# Side-chain substitutions in a minibinder against an archaeal phosphoesterase

The target is a phosphoesterase from Euryarchaeota, and the sequence used here may be a single domain of it.

Target sequence: MKIGLIADTHSNLPALKAVLDVIDVDQILCAGDIVGYYPYPKEVIETVKRHKIISIRGNHDVAVLTGDTSWFNPIAASAIEWTRDNISQSGMKFLEKLPAQLMFEDVTIVHGSPHDPNEYVYPTTSPAKLEKFLDQVSKKVLVLGHTHVQWSFELGGRKIINPGAVGQPRDGNPKAAYAIFDTKSEEFTMHRIEYDVEETASKTLEVGLPQHMARRLFFGL

Starting binder, 66 residues: MKYTADELVKLIVEAKVAGDEELMYVAAVILQEHFGEDEALGDEVERQLDRLADDPNSPMAKVARR

In silico complex, binder last:
Amino acid sequence: MKIGLIADTHSNLPALKAVLDVIDVDQILCAGDIVGYYPYPKEVIETVKRHKIISIRGNHDVAVLTGDTSWFNPIAASAIEWTRDNISQSGMKFLEKLPAQLMFEDVTIVHGSPHDPNEYVYPTTSPAKLEKFLDQVSKKVLVLGHTHVQWSFELGGRKIINPGAVGQPRDGNPKAAYAIFDTKSEEFTMHRIEYDVEETASKTLEVGLPQHMARRLFFGL
Amino acid sequence: MKYTADELVKLIVEAKVAGDEELMYVAAVILQEHFGEDEALGDEVERQLDRLADDPNSPMAKVARR
Repeated sequence: MKIGLIADTHSNLPALKAVLDVIDVDQILCAGDIVGYYPYPKEVIETVKRHKIISIRGNHDVAVLTGDTSWFNPIAASAIEWTRDNISQSGMKFLEKLPAQLMFEDVTIVHGSPHDPNEYVYPTTSPAKLEKFLDQVSKKVLVLGHTHVQWSFELGGRKIINPGAVGQPRDGNPKAAYAIFDTKSEEFTMHRIEYDVEETASKTLEVGLPQHMARRLFFGL
Repeated sequence: MKYTADELVKLIVEAKVAGDEELMYVAAVILQEHFGEDEALGDEVERQLDRLADDPNSPMAKVARR
């Protein structure tokens, strides 16, 4: 079975569409942060539903639900407030039903770490700490997002995979990120796909969201 | 490894001008770690990159203002 792995779509519809146009898998899993930042919350949620994408919630999804932006810098907070004003009632109900984590086949999927959805797990995290995360889950593969950095770690037959961000790459590559895990071979591949960054950036400015959010998309920073 | 904002910005600009994807990844990861541990440094790097993006003579402006 081929499993598509995505994370951090962040209401970036052009990026999500670009991934969906090329990804050839049996099922897609999303490590959360479906919304926040970019100006297509209704459309991204509808796309997630239509493609039967199985998702958890991330910290931006929770903040959209609750209105509590105390954990966020002012730019992210303003985007969450805008999102709350521009998401549909059915979109809010969709986010409300998302689990904090889930298991599917050989995969456990969380947003941050197995015990803290807000924890940043970087590729530079010590191998001992990464092994500790793997020990906290029952599946061979741990998928996580949140940092917007594409990376992986392998320890014997166990793996940690961050597919990177679809909607806001922060690993220096502006291309939308995803991964594919094959349950038969137990192998994975990392992917980057070019999308119309200018379309998302222009819409972001058009709706009055901060210029910094539009600019960063061009650098993947 | 510890970096100043000026040093990180220099790394990012050098990587972008050279098309050095590996150096860009390393600089981006360092920047991301600083948002978790030293937000003032991360904020300063972003401010400097924004200023470069506004400079029409900068290679950063050509990418950001297309």

The site on the target combines loops and helical surface. The loops present Tyr120, Tyr122, Pro123 and Thr124, then Thr147, Val149 and Gln150, and Arg170, Asp171 and Gly172. The helical part offers His212, the positively charged Arg215 and Arg216, and the aromatic Phe218 and Phe219, with Leu221 in the loop beyond. The starting binder lays helix 2 across the loops, while helix 3 faces the arginines and helix 4 the phenylalanines.

All structures and binding effects described here are computed with a model, and none is measured. Each mutant is made from and compared with the baseline, meaning the best design so far. Substitutions always refer to the binder.

1. E46K with V63L is predicted to be severely damaging. In helix 3 of the binder, Glu46 forms salt bridges with target Arg170 and Arg216 and a hydrogen bond with His212. In helix 4, Val63 rests against target Phe218 and Phe219. The mutant cannot be placed reliably on the target. A lysine facing two arginines is a plausible cause, although the larger leucine may contribute.

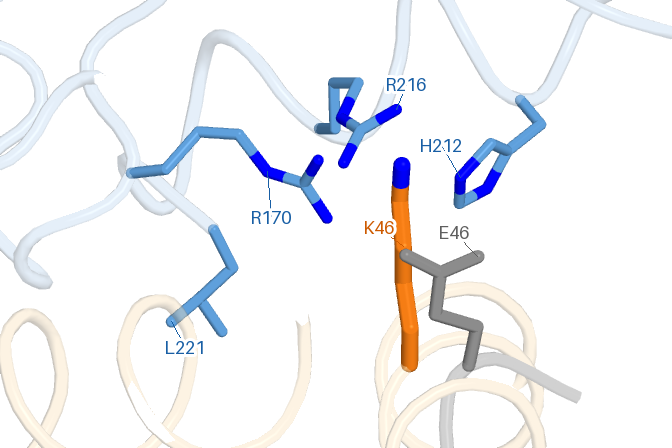
E46K is overlaid on the baseline pose, with the old side chain gray, the new one orange, and target Arg170, His212, Arg216 and Leu221 blue. These views use one predicted model apiece and draw its polar contacts as dashes; a bond that most other predictions lack is treated as absent in the text.

2. Q32Y and F35R, both in helix 2, are predicted to be highly damaging together. Binder Gln32 hydrogen-bonds to target Arg170 and the Thr147 backbone and has a backbone hydrogen bond with Tyr122. Binder Phe35 leans on the same arginine. Both substitutions therefore alter the surroundings of one target side chain, but without a dependable model of the complex, neither can be blamed individually.

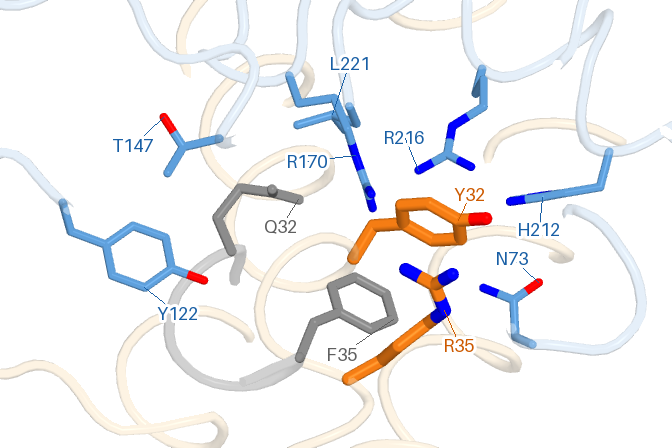
Q32Y and F35R are overlaid on the baseline pose near target Tyr122, Thr147, Arg170 and Arg216.

3. Pairing M24F with Q32H is predicted to do severe damage. Binder Met24, in helix 2, lies against target Gly172, and the mutant has no well-defined binding position. A rigid ring may fit there less easily than flexible methionine, or histidine may fail to reproduce the hydrogen bonds of glutamine.

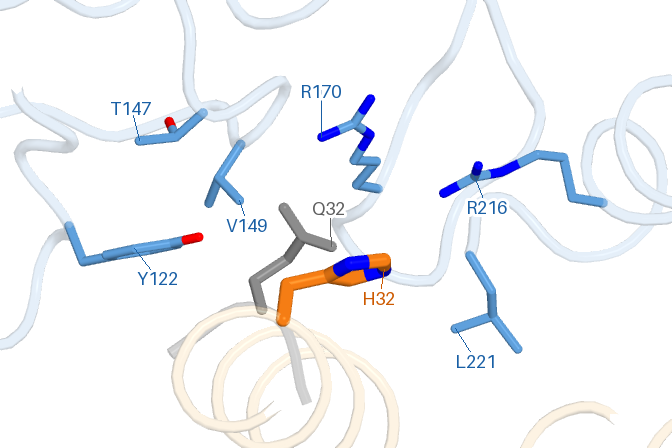
Q32H is shown among target Tyr122, Thr147, Val149 and Arg170.

4. Q32Y with V63F is predicted to be tolerated, leaving the baseline unchanged. Binder Tyr32 keeps the backbone hydrogen bond with target Tyr122, contacts Tyr122, Arg170 and Leu221, and hydrogen-bonds to Arg216. Binder Phe63 only grazes target Phe218, and packing elsewhere shows both gains and losses. Tyrosine can thus fit at position 32, which suggests that its effect in mutant 2 depends on the accompanying substitution.

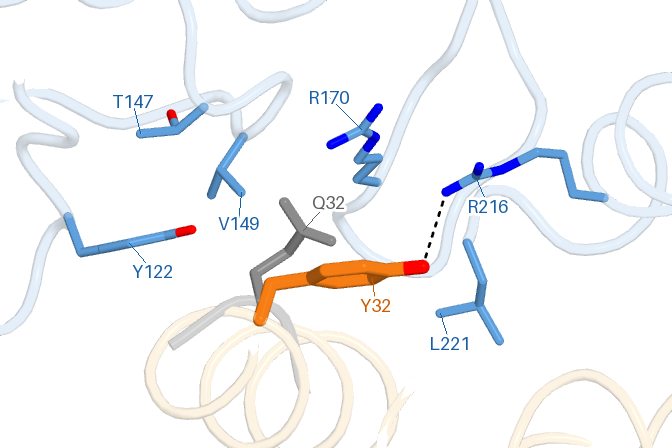
Q32Y appears with target Tyr122, Arg170, Arg216 and Leu221.

5. For A28G with Q32W, the predicted effect is damaging. Binder Ala28, in helix 2, touches target Asp171. Glycine removes that methyl group and tends to destabilize helices, while tryptophan asks for much more room than glutamine. Either could matter, and the modelled complex is too uncertain to distinguish them.

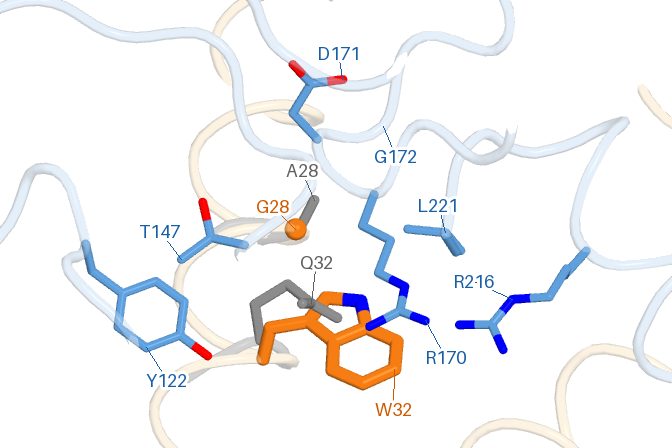
Q32W and A28G are shown near target Tyr122, Arg170, Asp171 and Gly172.

6. G36N with E46D is predicted to be advantageous, and this mutant becomes the baseline. Binder Gly36, in helix 2, hardly reaches target Tyr122, whereas Asn36 hydrogen-bonds to it and sits against target Tyr120. The shorter binder Asp46 keeps its contact and hydrogen bond with target His212 but gives up both salt bridges, so these are dispensable here. The new asparagine contacts may explain the gain, though neither substitution is tested alone.

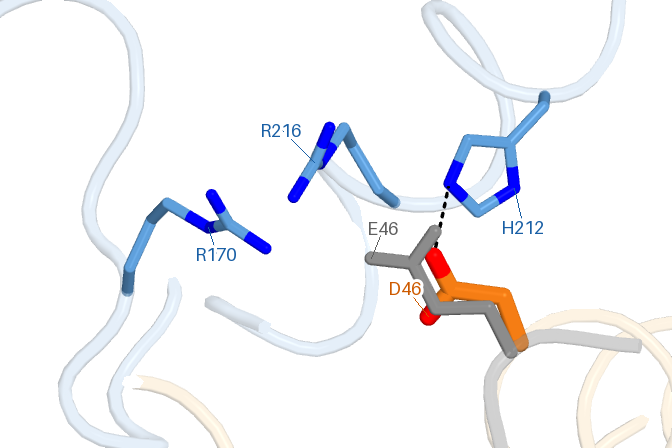
E46D is shown beside target Arg170, His212 and Arg216.

7. The combination of E33M and D50K is predicted to be damaging. In helix 2, binder Met33 contacts target Tyr122 and Thr124 but lacks the hydrogen bond that glutamate makes to Thr124. In helix 3, binder Lys50 lies along target Arg215 without the aspartate's hydrogen bonds to His212 and Arg215. The salt bridge from binder Asp54 to that arginine also disappears. Lost polar contacts and added positive charge are both reasonable explanations.

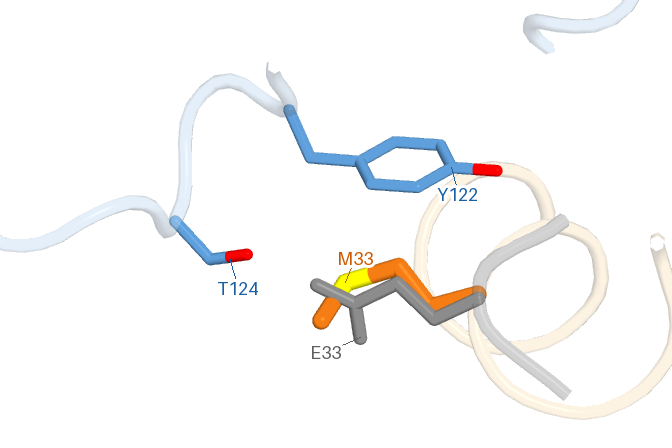
E33M appears next to target Tyr122 and Thr124.

8. Severe damage is predicted for V29A with D46E, and no reliable complex emerges. Binder Val29, in helix 2, normally packs against target Pro123. D46E merely restores the glutamate that the starting design accommodates, so suspicion falls on alanine, which may be too small to maintain the hydrophobic contact with the proline ring.

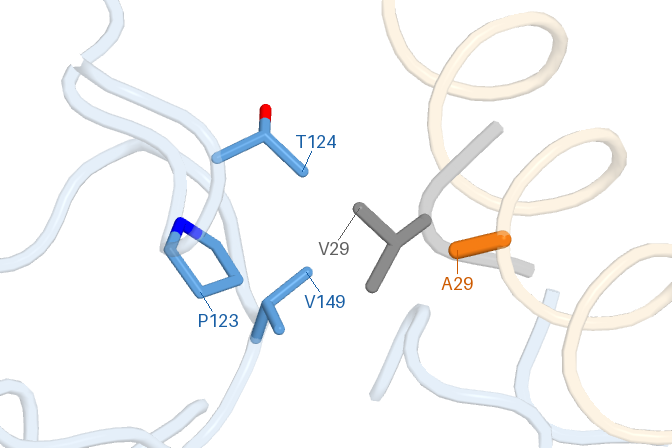
V29A is shown with target Pro123, Thr124 and Val149.

9. L49E with V63A is predicted to be very damaging. Binder Leu49, in helix 3, only brushes target Leu221, while binder Val63 meets the target's two phenylalanines. The mutant's placement is uncertain. Glutamate may put a charge into hydrophobic surroundings, possibly disturbing the binder's own fold, and alanine offers the aromatic rings less surface.

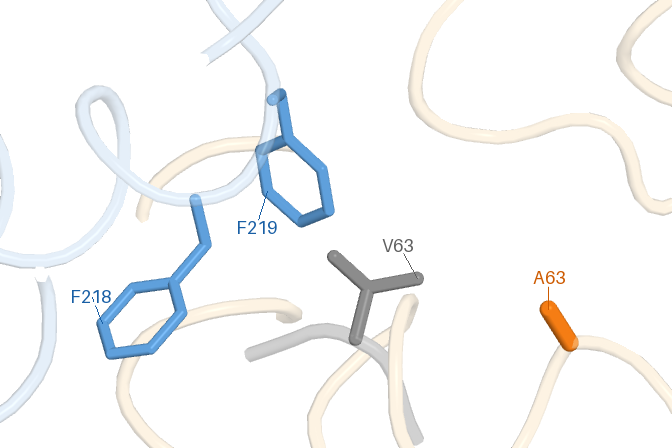
V63A is overlaid on the baseline pose beside target Phe218 and Phe219.

10. E39K and V63R are predicted to be tolerated, and are not carried forward. Binder Lys39, in helix 3, settles against target Asn73, which the glutamate scarcely reaches. Binder Arg63 retains only a glancing contact with target Phe218. As in mutant 4, the valine's packing can apparently be given up with little net effect.

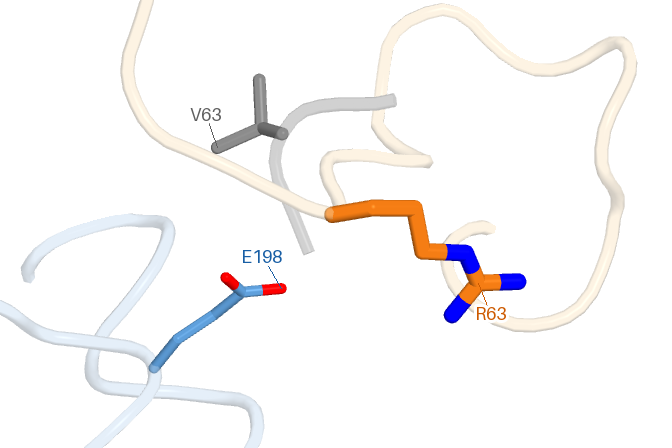
V63R is shown with target Glu198, with the baseline binder overlaid on the mutant's pose.

11. For D50V with D54W, the prediction is neutral, so the baseline stays. Binder Val50 trades the aspartate's hydrogen bonds for packing against target Arg215. Binder Trp54 loses the salt bridge to that arginine and finds no lasting contact. Neither acid seems essential, which points to the lysine's charge or the change at position 33 as the problem in mutant 7.

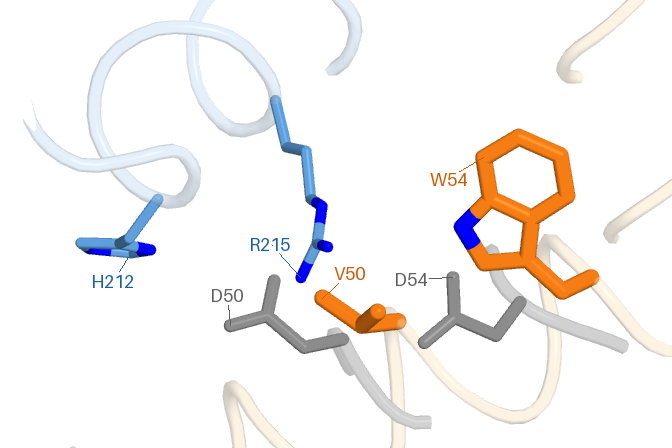
D50V and D54W appear alongside target His212 and Arg215.

12. Y25F with F35Y is predicted to be tolerated, without displacing the baseline. In helix 2, binder Phe25 loses the tyrosine's hydrogen bond to the target Gln150 backbone, but still lies against Val149 and Asp171 and also meets Pro123. The ring probably matters more than its hydroxyl. Binder Phe35 has no persistent contact in this baseline, and Tyr35 just skims target Arg216.

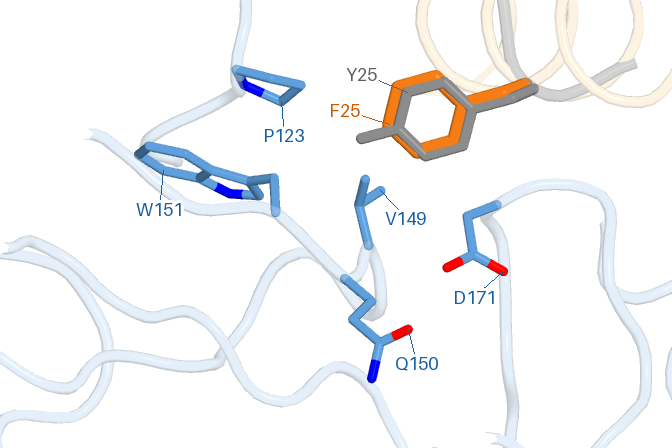
Y25F is shown among target Pro123, Val149, Gln150, Trp151 and Asp171.

13. Introducing V29R and Q32R is predicted to be severely damaging, with no trustworthy bound arrangement. In the baseline, these binder positions fit against target Pro123, Tyr122 and Arg170. Two long, positive side chains probably crowd this part of the interface, and the one at position 32 may also be repelled by target Arg170.

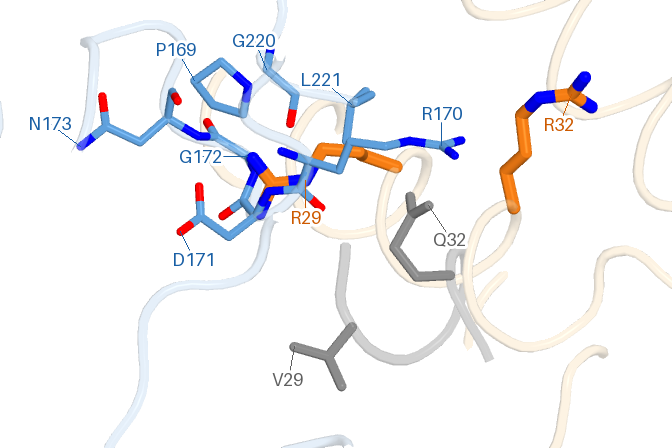
Q32R and V29R are overlaid on the baseline pose, with target Arg170, Asp171, Gly172 and Leu221 among the residues drawn.

14. Y25F with V29A is predicted to be highly damaging, and the binder's position becomes uncertain. Y25F is tolerated in mutant 12, whereas both mutants containing V29A fare very poorly. This strengthens the inference that the binder needs the branched valine against target Pro123, although V29A is never tested alone.

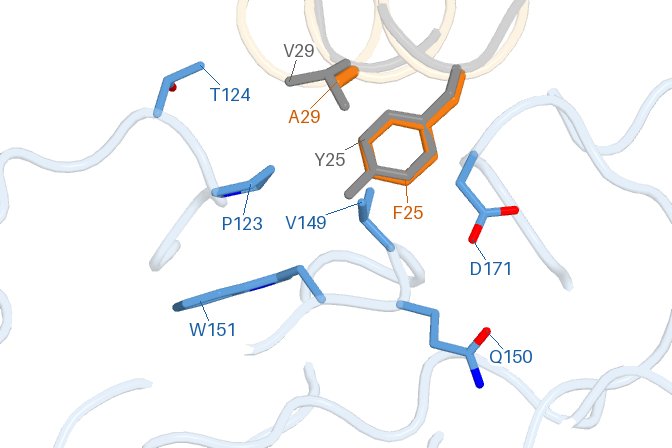
Y25F and V29A are shown with target Pro123, Val149, Gln150 and Asp171.

15. M24N with F35R is predicted to be advantageous, and both enter the baseline. Binder Asn24 keeps the contact with target Gly172. In helix 1, binder Lys16 gains hydrogen bonds to the backbones of target Gly172 and Phe219 and packs against the latter. Binder Ile12 loses touch with target Leu221, and binder Asp50 loses a backbone hydrogen bond with target Arg215. Binder Arg35 sits near target Arg170 and Arg216, a meeting of like charges that does not explain the gain. The new lysine contacts may outweigh these costs.

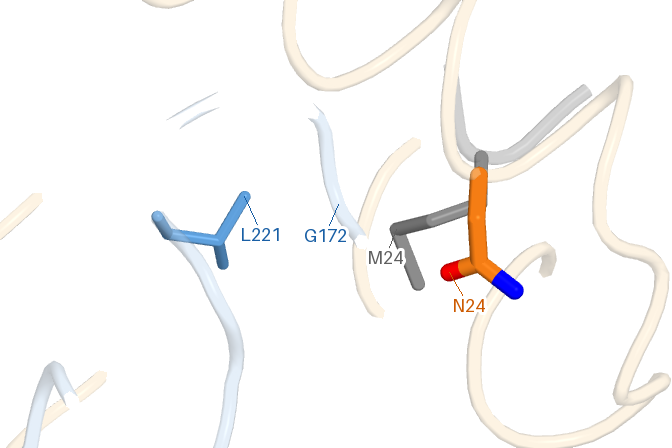
M24N appears near target Gly172 and Leu221.

16. The prediction for Y25A with D50S is severely damaging, and the complex is poorly defined. Alanine removes the binder's ring from target Val149 and Asp171, while serine cannot form the salt bridge that binder Asp50 now makes with target Arg215. Since position 50 accepts valine in mutant 11, loss of the ring is the likelier cause.

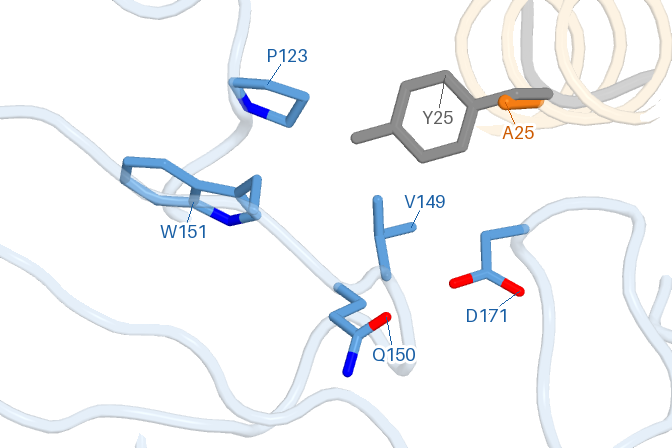
Y25A is overlaid on the baseline pose among target Pro123, Val149, Gln150 and Asp171.

17. A18S and A64V together are predicted to be advantageous and are carried forward. Binder position 18, in helix 1, has no stable target contact before or after. Position 64, in helix 4, meets target Phe219 in both designs, and valine may cover the ring more fully. Elsewhere, binder Ile12 regains target Leu221 and binder Glu39 meets target Asn73. Binder Gln32 loses its backbone hydrogen bond with target Tyr122, and binder Ala53 its contact with target Phe219, so the source of the gain is unclear.

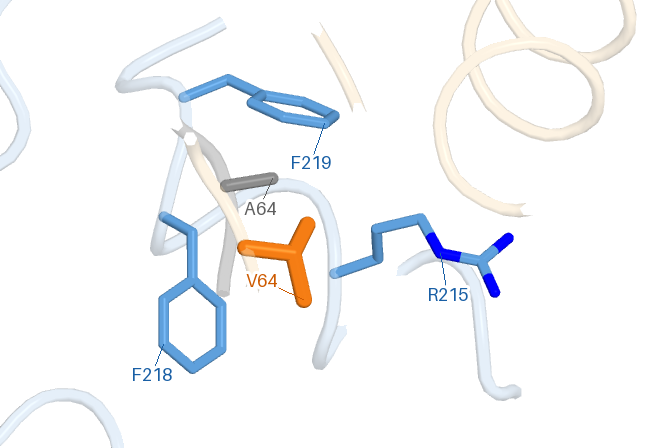
A64V is shown beside target Arg215, Phe218 and Phe219.

18. Q32E with R35Y is predicted to be damaging. Binder Glu32 gains a salt bridge with target Arg170 but loses the hydrogen bond to the Thr147 backbone, presumably because a carboxylate cannot donate one as an amide does. Binder Tyr35 only grazes target Asn73, His212 and Arg216, and binder Asp50 no longer packs against target Arg215. Better charge matching is evidently not enough for this pair.

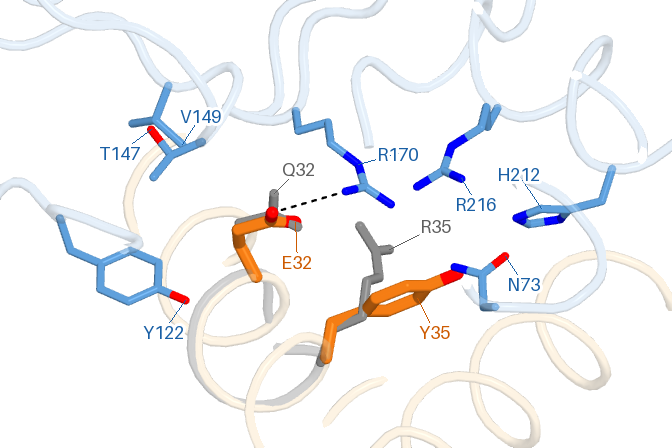
Q32E and R35Y appear with target Asn73, Thr147, Arg170, His212 and Arg216.

The best design in the series is mutant 17, which carries A18S, M24N, F35R, G36N, E46D and A64V. Its interface is modelled with confidence, and its predicted binding ranks far above that of the starting design.

Final binder: MKYTADELVKLIVEAKVSGDEELNYVAAVILQEHRNEDEALGDEVDRQLDRLADDPNSPMAKVVRR

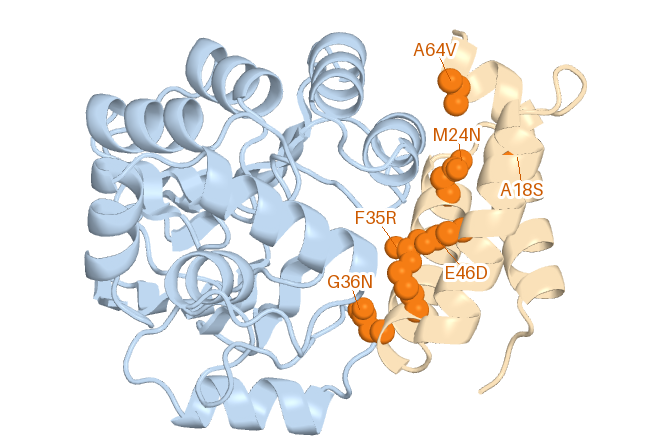
The final complex shows the target in pale blue and the binder in pale orange, with side chains that differ from the start as orange spheres.

For this target, the predictions favor an interface carried by binder helix 2. Position 25 appears to need an aromatic ring, tyrosine or phenylalanine, against target Val149 and Asp171, and position 29 a compact hydrophobic group such as valine against target Pro123. Glutamine suits position 32, where it reaches the target Thr147 backbone, although tyrosine fits in one setting. The favored design also has binder Glu33 and Asn36 hydrogen-bonding to target Thr124 and Tyr122, respectively.

Around this core, the predictions favor an acid at binder position 46 near target His212, and hydrophobic cover for target Phe219 from binder Met60 and Val64. Binder Asn24 and Arg35 are favored as a pair, while positions 50, 54 and 63 accept quite different side chains in some combinations.

The predictions argue against shrinking binder positions 25 or 29 to alanine, placing arginines at both 29 and 32, or putting lysine at 46 or 50 opposite the target's arginines. Because every mutant carries two substitutions, these preferences remain inferences that may shift with the rest of the sequence.